Side-chain swaps in a minibinder for the copper chaperone PCu(A)C

Our starting design is a 73-residue minibinder that lays two of its strands alongside two strands of its target, the copper chaperone PCu(A)C.

Target: MDIQIATLCDFAADYGNGKLVINGTFDALRAAQLPVVHPHCSLAMRICVLPEDSGEHKMTINIIDEDGKSVDPAKMPIRADMPIKVPDEVPFLTRNLVLNFQGLKFPDEGIYHVDVTIDGELVIRLPLRVVKVENPVPPGQSAEG

Starting design: GKTYKTTAYDEEAGFTIQSYIYLTDGYDDIEVFKALRLSVEALNDKGPRRLKTRYSYDDDDEEYEEEEYEEEE

Co-folded model of the target and the binder:
Amino acid sequence: MDIQIATLCDFAADYGNGKLVINGTFDALRAAQLPVVHPHCSLAMRICVLPEDSGEHKMTINIIDEDGKSVDPAKMPIRADMPIKVPDEVPFLTRNLVLNFQGLKFPDEGIYHVDVTIDGELVIRLPLRVVKVENPVPPGQSAEG
Amino acid sequence: GKTYKTTAYDEEAGFTIQSYIYLTDGYDDIEVFKALRLSVEALNDKGPRRLKTRYSYDDDDEEYEEEEYEEEE
């Protein structure tokens, strides 16, 4: 099966017709102080499956620090049982996933990763940089040149 | 066509998972939807914890019913 889209973003949703809306993709969080609690973000994924992918599948999602430890072990890793059966007449199916996180806690500056596995294999690794800055840019503004 | 939606959430941890599958006309059989249901656990240092899960089906189902657990039948 193919991961066609995987990204962190401010917001994602499906219109109910198979269209995935993704707003404000990012790979860095800027904070005035650490530790920081990030109010809201999403992981958006689009997974394409073929008839040959039919069967029982397991997906795990984790956000890990540089030591490989979950950033919030009270809530992660997340495991989903993901059964798949593609009807014989259908060439492929697509699953849109939106994972919404409230109040993610980041104790330190550094490089974190969002890791997604399917059936024990790492299929996605998204880097996330957390940086302390003195004057963070307010949300929704572009940097001035 | 029709969309099958699964919403799993963890009230304590503050996250949700929403899964959407769009099926074109002729393939929106209930048996296909059953074979695509998502079941989610949070894995923490206190042990695995099944997430509260809600299933819904296109615009014909305007209200979502909450279920404590995924149906096992």

The binder's second strand makes backbone hydrogen bonds with target N96, V98, N100 and Q102, and its third strand does so with target P77, R79 and D81. Between them, a binder helix rests against target I84, K85 and P87. Every structure here, and the effect of every swap, is predicted by computer rather than measured. Each trial alters the best binder so far, called the parent, and is compared with it.

1. Is swapping I to F at position 21 and L to F at position 38 expected to increase affinity? Result: No, a large decrease is expected. In the parent, binder I21 lies against target R95, and binder L38 against target A80 and M82. The variant cannot be placed reliably on the target. The larger rings may crowd the interface, but this trial cannot single out either.

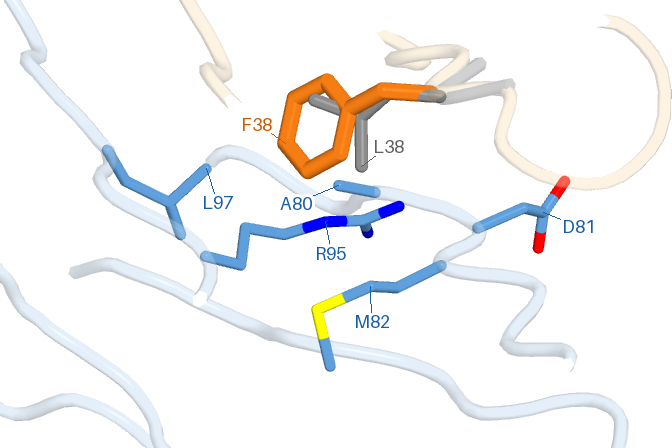
L to F at position 38 near target A80, M82 and L97, with the old side chain gray, the new one orange and target residues blue. These views use one predicted model apiece and draw its polar contacts as dashes; the description keeps to bonds found in a majority of the models.

2. True or false: a variant with F to Y at position 15 and V to I at position 40 would outperform the parent? Result: False, it is predicted to bind far more weakly. Binder F15 sits among target K75, I78 and F101, while binder V40 only grazes the target. The variant has no dependable modelled position. Burying a hydroxyl among greasy side chains could be costly, though the bulkier I40 may also contribute.

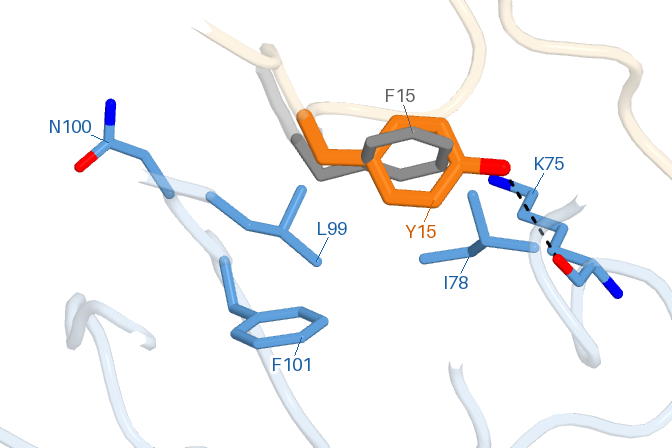
F to Y at position 15, with target K75, I78, L99 and F101.

3. Would you expect L to F at position 38 and L to D at position 43 to help the binder engage? Result: No, predicted engagement is about the same. Binder F38 keeps target A80 and M82 and adds L97. Binder D43 forms a salt bridge with target R79, but binder E41 loses its own, and the backbone bond to target P77 disappears. Gains and losses may cancel. With F38 tolerated here, suspicion for trial 1 shifts toward F21.

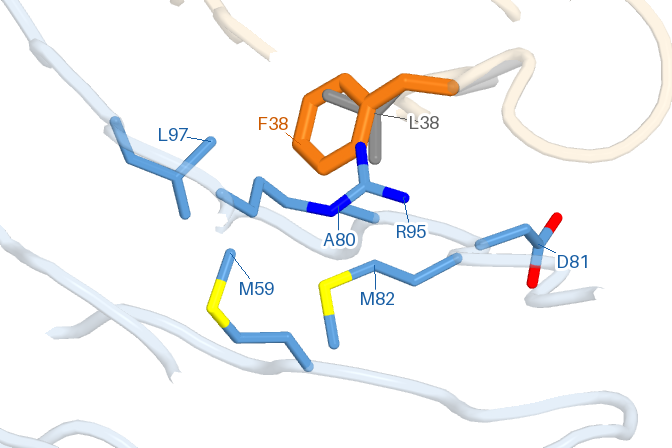
L to F at position 38, with target M59, A80, M82 and L97.

4. Can you say whether swapping T to H at position 16 and Y to E at position 22 raises predicted binding? Result: It doesn't; it lowers it sharply. Binder T16 hydrogen-bonds to target N100, and binder Y22 covers target N17 and G18. Either loss could unsettle the second strand, but no trustworthy complex emerges to show us.

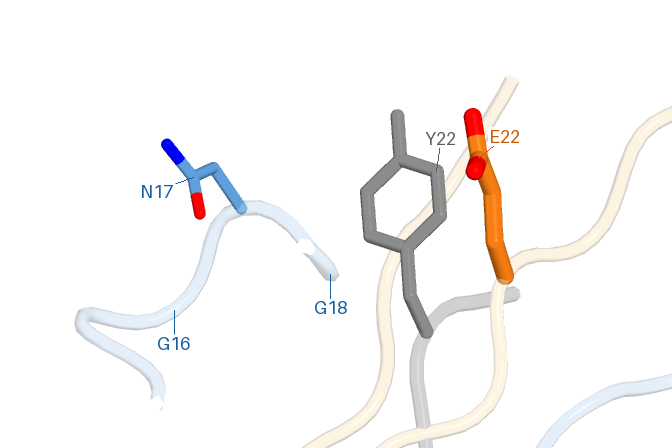
Y to E at position 22, beside target G16, N17 and G18.

5. Does A to I at position 42 do anything to binding at all? Result: Yes, it greatly strengthens predicted binding. On the binder's third strand, A42 scarcely reaches target P77, whereas I42 rests against target K75. Nearby, binder F15 trades target K75 for L99, and binder V40 meets target A80. The larger nonpolar side chain probably fills space that alanine leaves open, outweighing hydrogen bonds lost elsewhere. This variant becomes the parent.

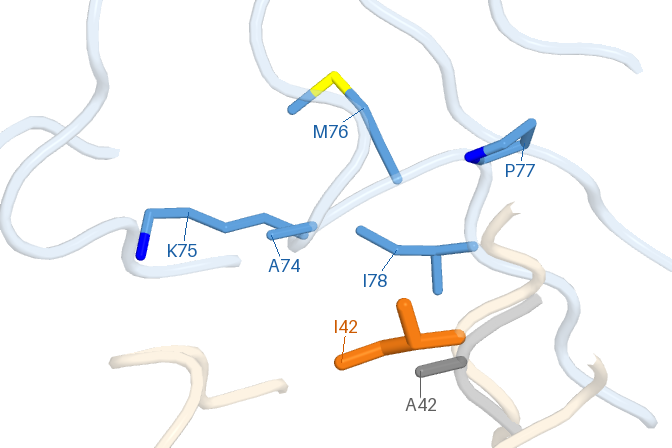
A to I at position 42, along target A74 through I78.

6. Is swapping S to Q at position 19 and I to L at position 42 expected to increase affinity? Result: No, a decrease is expected. Binder Q19 still hydrogen-bonds to target R95 and also touches L97, while binder L42 still meets target K75. Apart from binder V40 leaving target A80, the contacts offer little explanation.

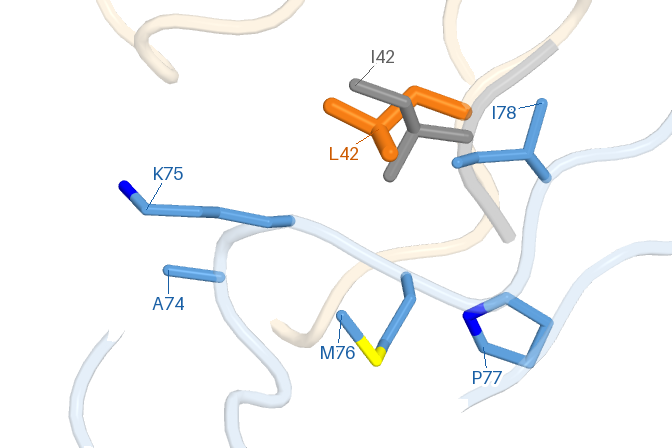
I to L at position 42, with target K75, M76 and P77.

7. True or false: a variant with S to T at position 19 and L to I at position 43 would outperform the parent? Result: False, it is predicted to fall far short. Binder T19 touches target L97 but gives up the hydrogen bond to R95. Binder I43 keeps its backbone bond to target P77 yet stops packing against it, and binder L38 loses target M82. Both new side chains branch close to the backbone, which may fit poorly at either site.

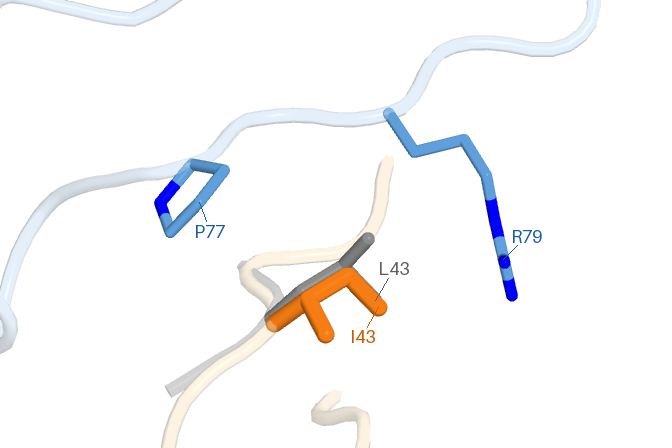
L to I at position 43, beside target P77 and R79.

8. Would you expect F to I at position 15 and A to E at position 35 to help? Result: Yes, the prediction is that they help. Binder I15 keeps the ring's partners, target I78, L99 and F101, and adds K75. On the binder's helix, E35 forms a salt bridge with target K85, where alanine has no lasting contact. Better packing, charge pairing or both could be responsible. Both swaps pass into the new parent.

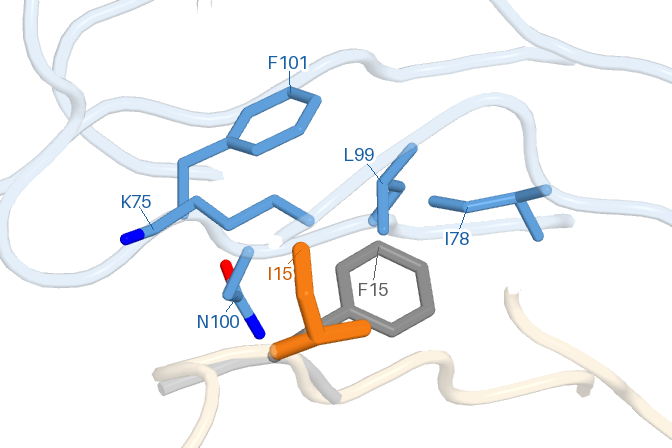
F to I at position 15, among target K75, I78, L99 and F101.

9. Can you say whether swapping E to Q at position 35 and I to V at position 42 raises binding? Result: It doesn't; computed binding is flat. Binder Q35 loses the salt bridge to target K85, while binder V42 keeps target K75 and adds M76. The bridge may matter little, or new hydrogen bonds to target P73 and A74 may compensate. The parent stays.

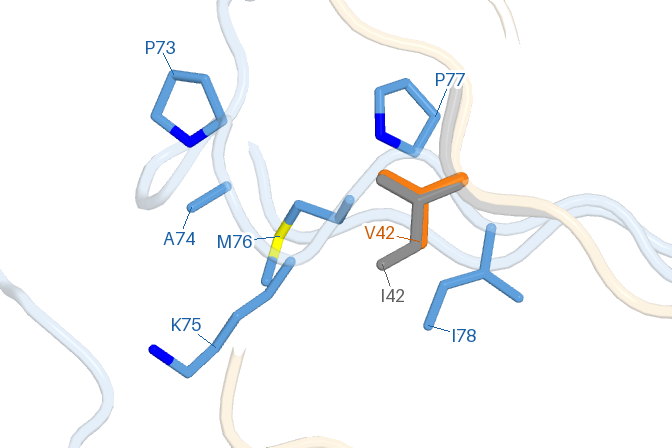
I to V at position 42, along target P73 through I78.

10. Does I to E at position 42 do anything to binding at all? Result: Yes, it greatly weakens modelled binding. Binder E42 lies against target A74 instead of K75, and binder I15 loses target K75, L99 and F101. A charge here seems to disturb the neighbouring hydrophobic cluster as well as its own site.

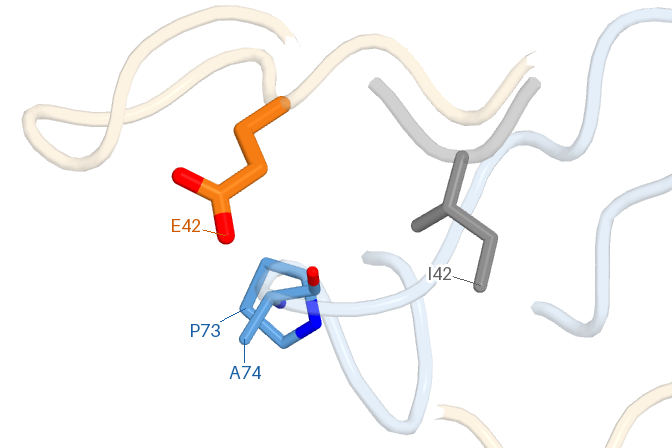
I to E at position 42 near target P73 and A74, with the old binder laid onto the new pose.

11. Is swapping I to E at position 17 and S to D at position 19 expected to increase affinity? Result: No, a steep decrease is expected. Binder I17 leans on target L99, and binder S19 bonds to target R95. Aspartate might look a natural partner for that arginine, yet no convincing complex forms. Stripping water from acidic groups beside a nonpolar surface probably costs too much.

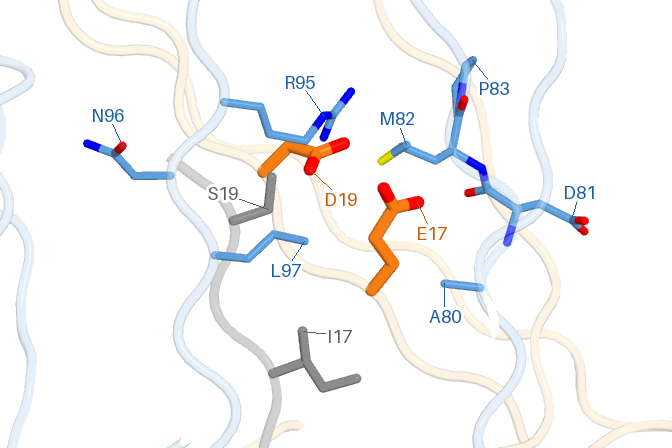
S to D at position 19 and I to E at position 17, laid onto the parent's pose near target M82, R95 and L97.

12. True or false: a variant with I to V at position 21 would outperform the parent? Result: False, the two are predicted to tie. Binder V21 still touches target R95, so isoleucine's extra carbon appears dispensable. The salt bridge from binder E35 to target K85 also vanishes without evident cost. We keep I21.

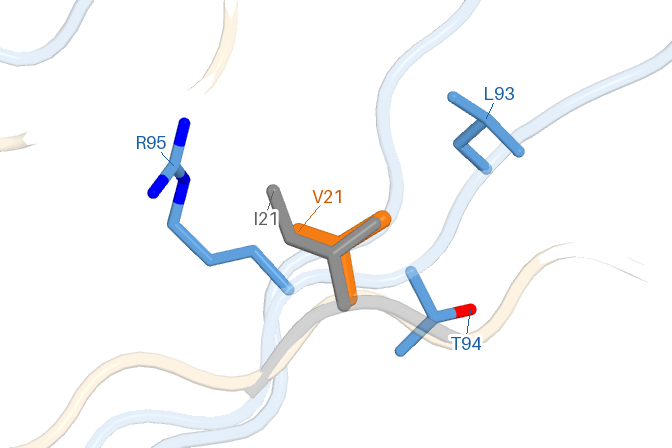
I to V at position 21, beside target L93, T94 and R95.

13. Would you expect I to S at position 15 and L to E at position 43 to help? Result: No, they are predicted to hinder engagement. Binder S15 hardly reaches the patch that isoleucine fills, and binder G14 loses its backbone bond to target Q102. Binder E43 gains a salt bridge with target R79 but no longer packs against P77. The lost contacts plausibly outweigh the new charge pair.

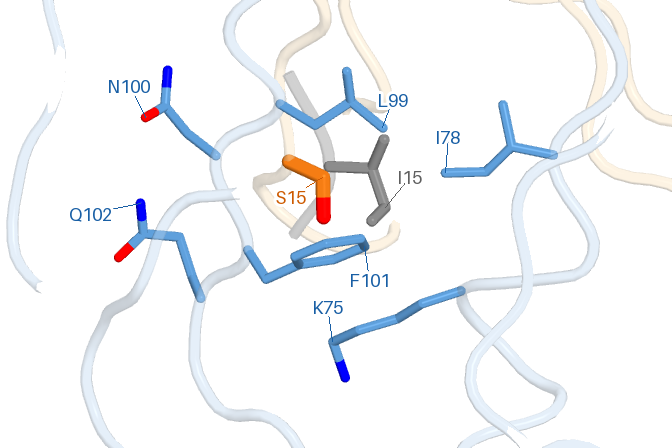
I to S at position 15, with target K75, I78, F101 and Q102.

14. Can you say whether I to D at position 15 raises predicted binding? Result: It doesn't; it lowers it drastically. Binder I15 nestles among target K75, I78, L99 and F101, whereas the aspartate variant has no reliable placement. This lone swap suggests that the patch needs a nonpolar partner, despite the nearby lysine.

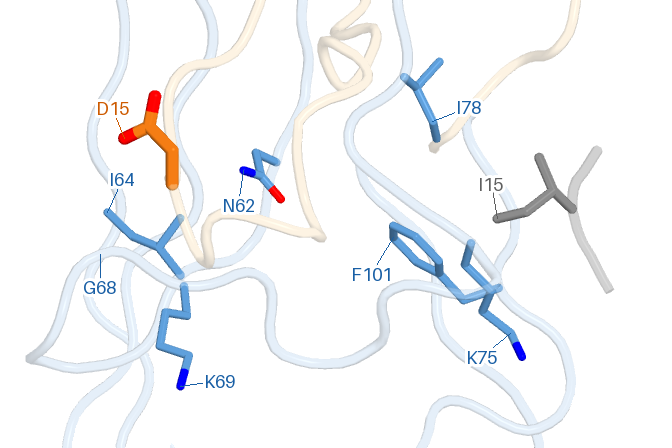
I to D at position 15, laid onto the parent's pose near target K75, I78 and F101.

15. Does Q to E at position 18 do anything to binding at all? Result: Not really, it is predicted to be neutral. Binder Q18 and E18 both pair with target V98 through the backbone, which probably explains why this site accepts a charge. The swap is not kept.

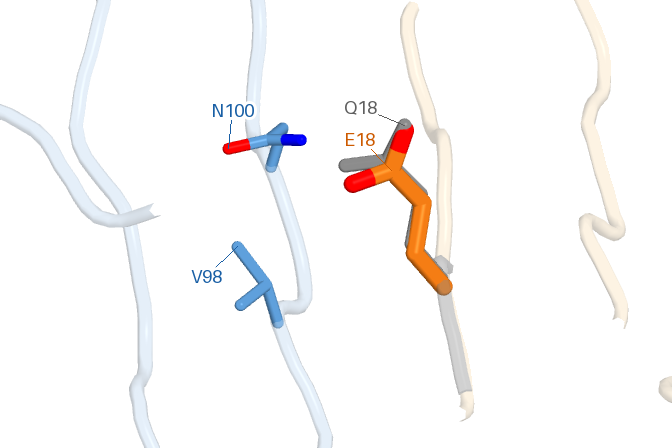
Q to E at position 18, beside target V98 and N100.

16. Is swapping I to K at position 17 and L to M at position 38 expected to increase affinity? Result: No, a large drop is expected. Binder I17 contacts target L99, and binder L38 contacts target A80 and M82; where the variant sits is uncertain. Methionine is a mild change, so the charge at 17 is the likelier cause, echoing trial 11, though neither trial isolates it.

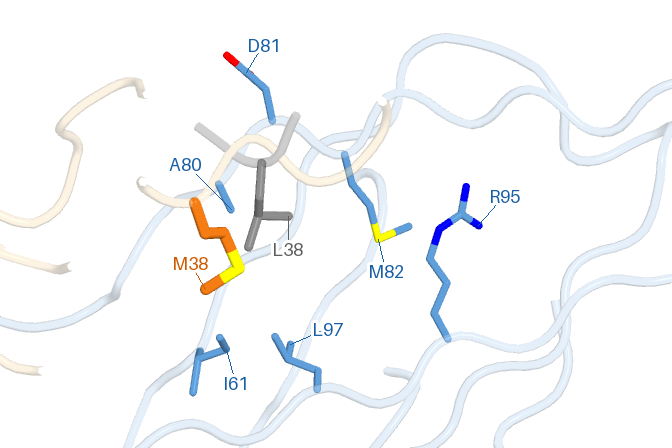
L to M at position 38, with target I61, A80, M82 and L97.

17. True or false: a variant with G to T at position 14 and L to I at position 23 would outperform the parent? Result: False, its predicted binding is much weaker. Binder T14 gains a hydrogen bond to target K75, but binder A13 loses its own, and binder I15 leaves target L99 and F101. Binder I23 only brushes target L93, which leucine covers. Packing seems to loosen at both ends of the strand.

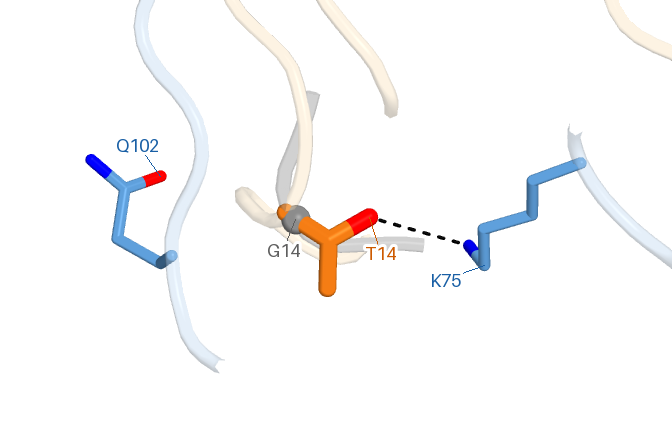
G to T at position 14, with target K75 and Q102.

18. Would you expect Y to R at position 20 and E to M at position 41 to help? Result: No, modelled engagement seems unaffected. Binder R20 gains a salt bridge with target D14, while binder M41 replaces the bridge to target R79 with packing. Both keep their backbone bonds, and the side-chain changes may balance. The parent stands.

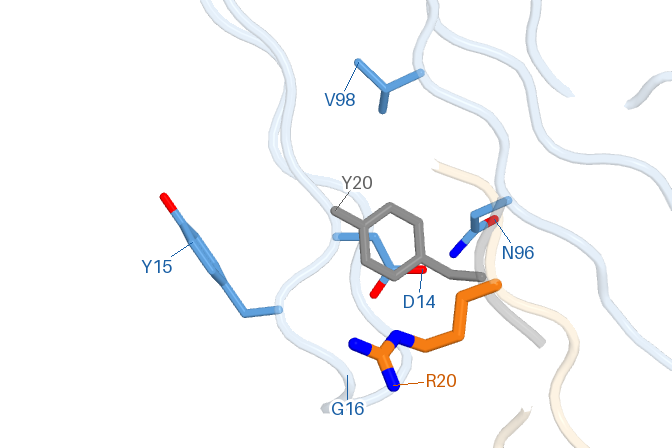
Y to R at position 20, near target D14, G16 and N96.

19. Can you say whether swapping T to P at position 24 and L to N at position 36 raises predicted binding? Result: It does. In a binder loop, P24 settles on target V90 and L93, where threonine makes no consistent contact. Binder N36 keeps leucine's contacts with target K85 and R95 and adds a hydrogen bond to the K85 backbone, although the salt bridge from binder E35 goes. Either the new packing or the new bond could explain the gain. Both swaps are kept.

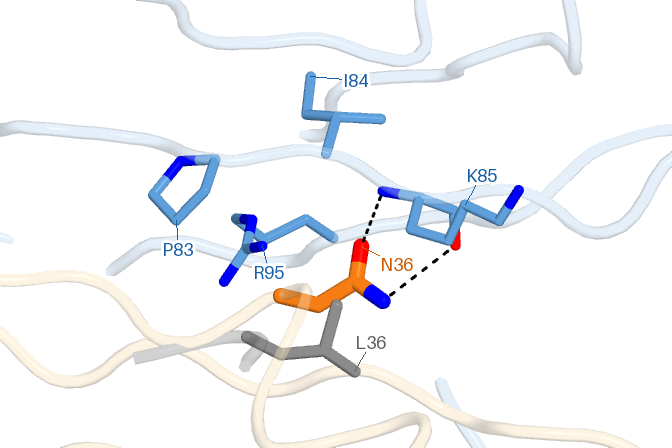
L to N at position 36, with target P83, I84, K85 and R95.

The best design overall comes from trial 19 and is predicted to bind far better than the start. It carries F to I at position 15, T to P at 24, A to E at 35, L to N at 36 and A to I at 42.

Final design: GKTYKTTAYDEEAGITIQSYIYLPDGYDDIEVFKENRLSVEILNDKGPRRLKTRYSYDDDDEEYEEEEYEEEE

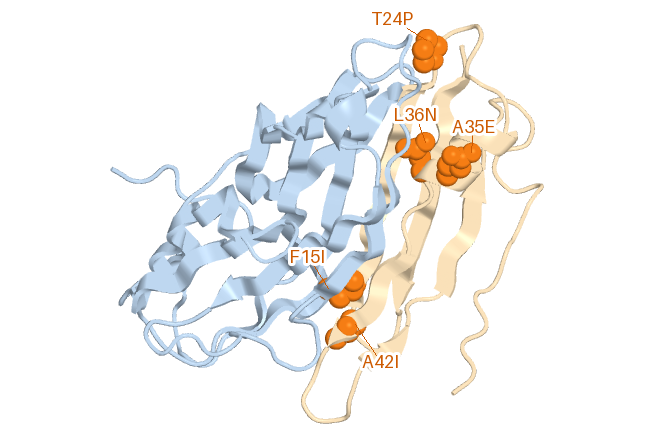
The final complex, with the target pale blue, the binder pale orange and side chains that differ from the start as orange spheres.

So what does this target want? The predictions favor a binder whose strands pair with target N96 to Q102 and P77 to D81, supported by nonpolar side chains. The clearest cases are binder position 15, against target I78, L99 and F101, and binder position 42, against target K75. Isoleucine suits both, and valine may serve at 42. Paired swaps suggest keeping binder 17 and 38 hydrophobic, with glycine at 14, serine at 19 and leucine at 23 and 43. Binder P24 and N36 are favored together.

The predictions argue against acidic residues at binder 15 and 42 and, less certainly, against charge at 17 or a ring at 21. Binder positions 18, 20 and 41 appear more forgiving, with their backbone pairing intact. Salt bridges come and go with little consistent effect, so the predictions favor preserving hydrophobic packing and strand pairing over adding a charge pair.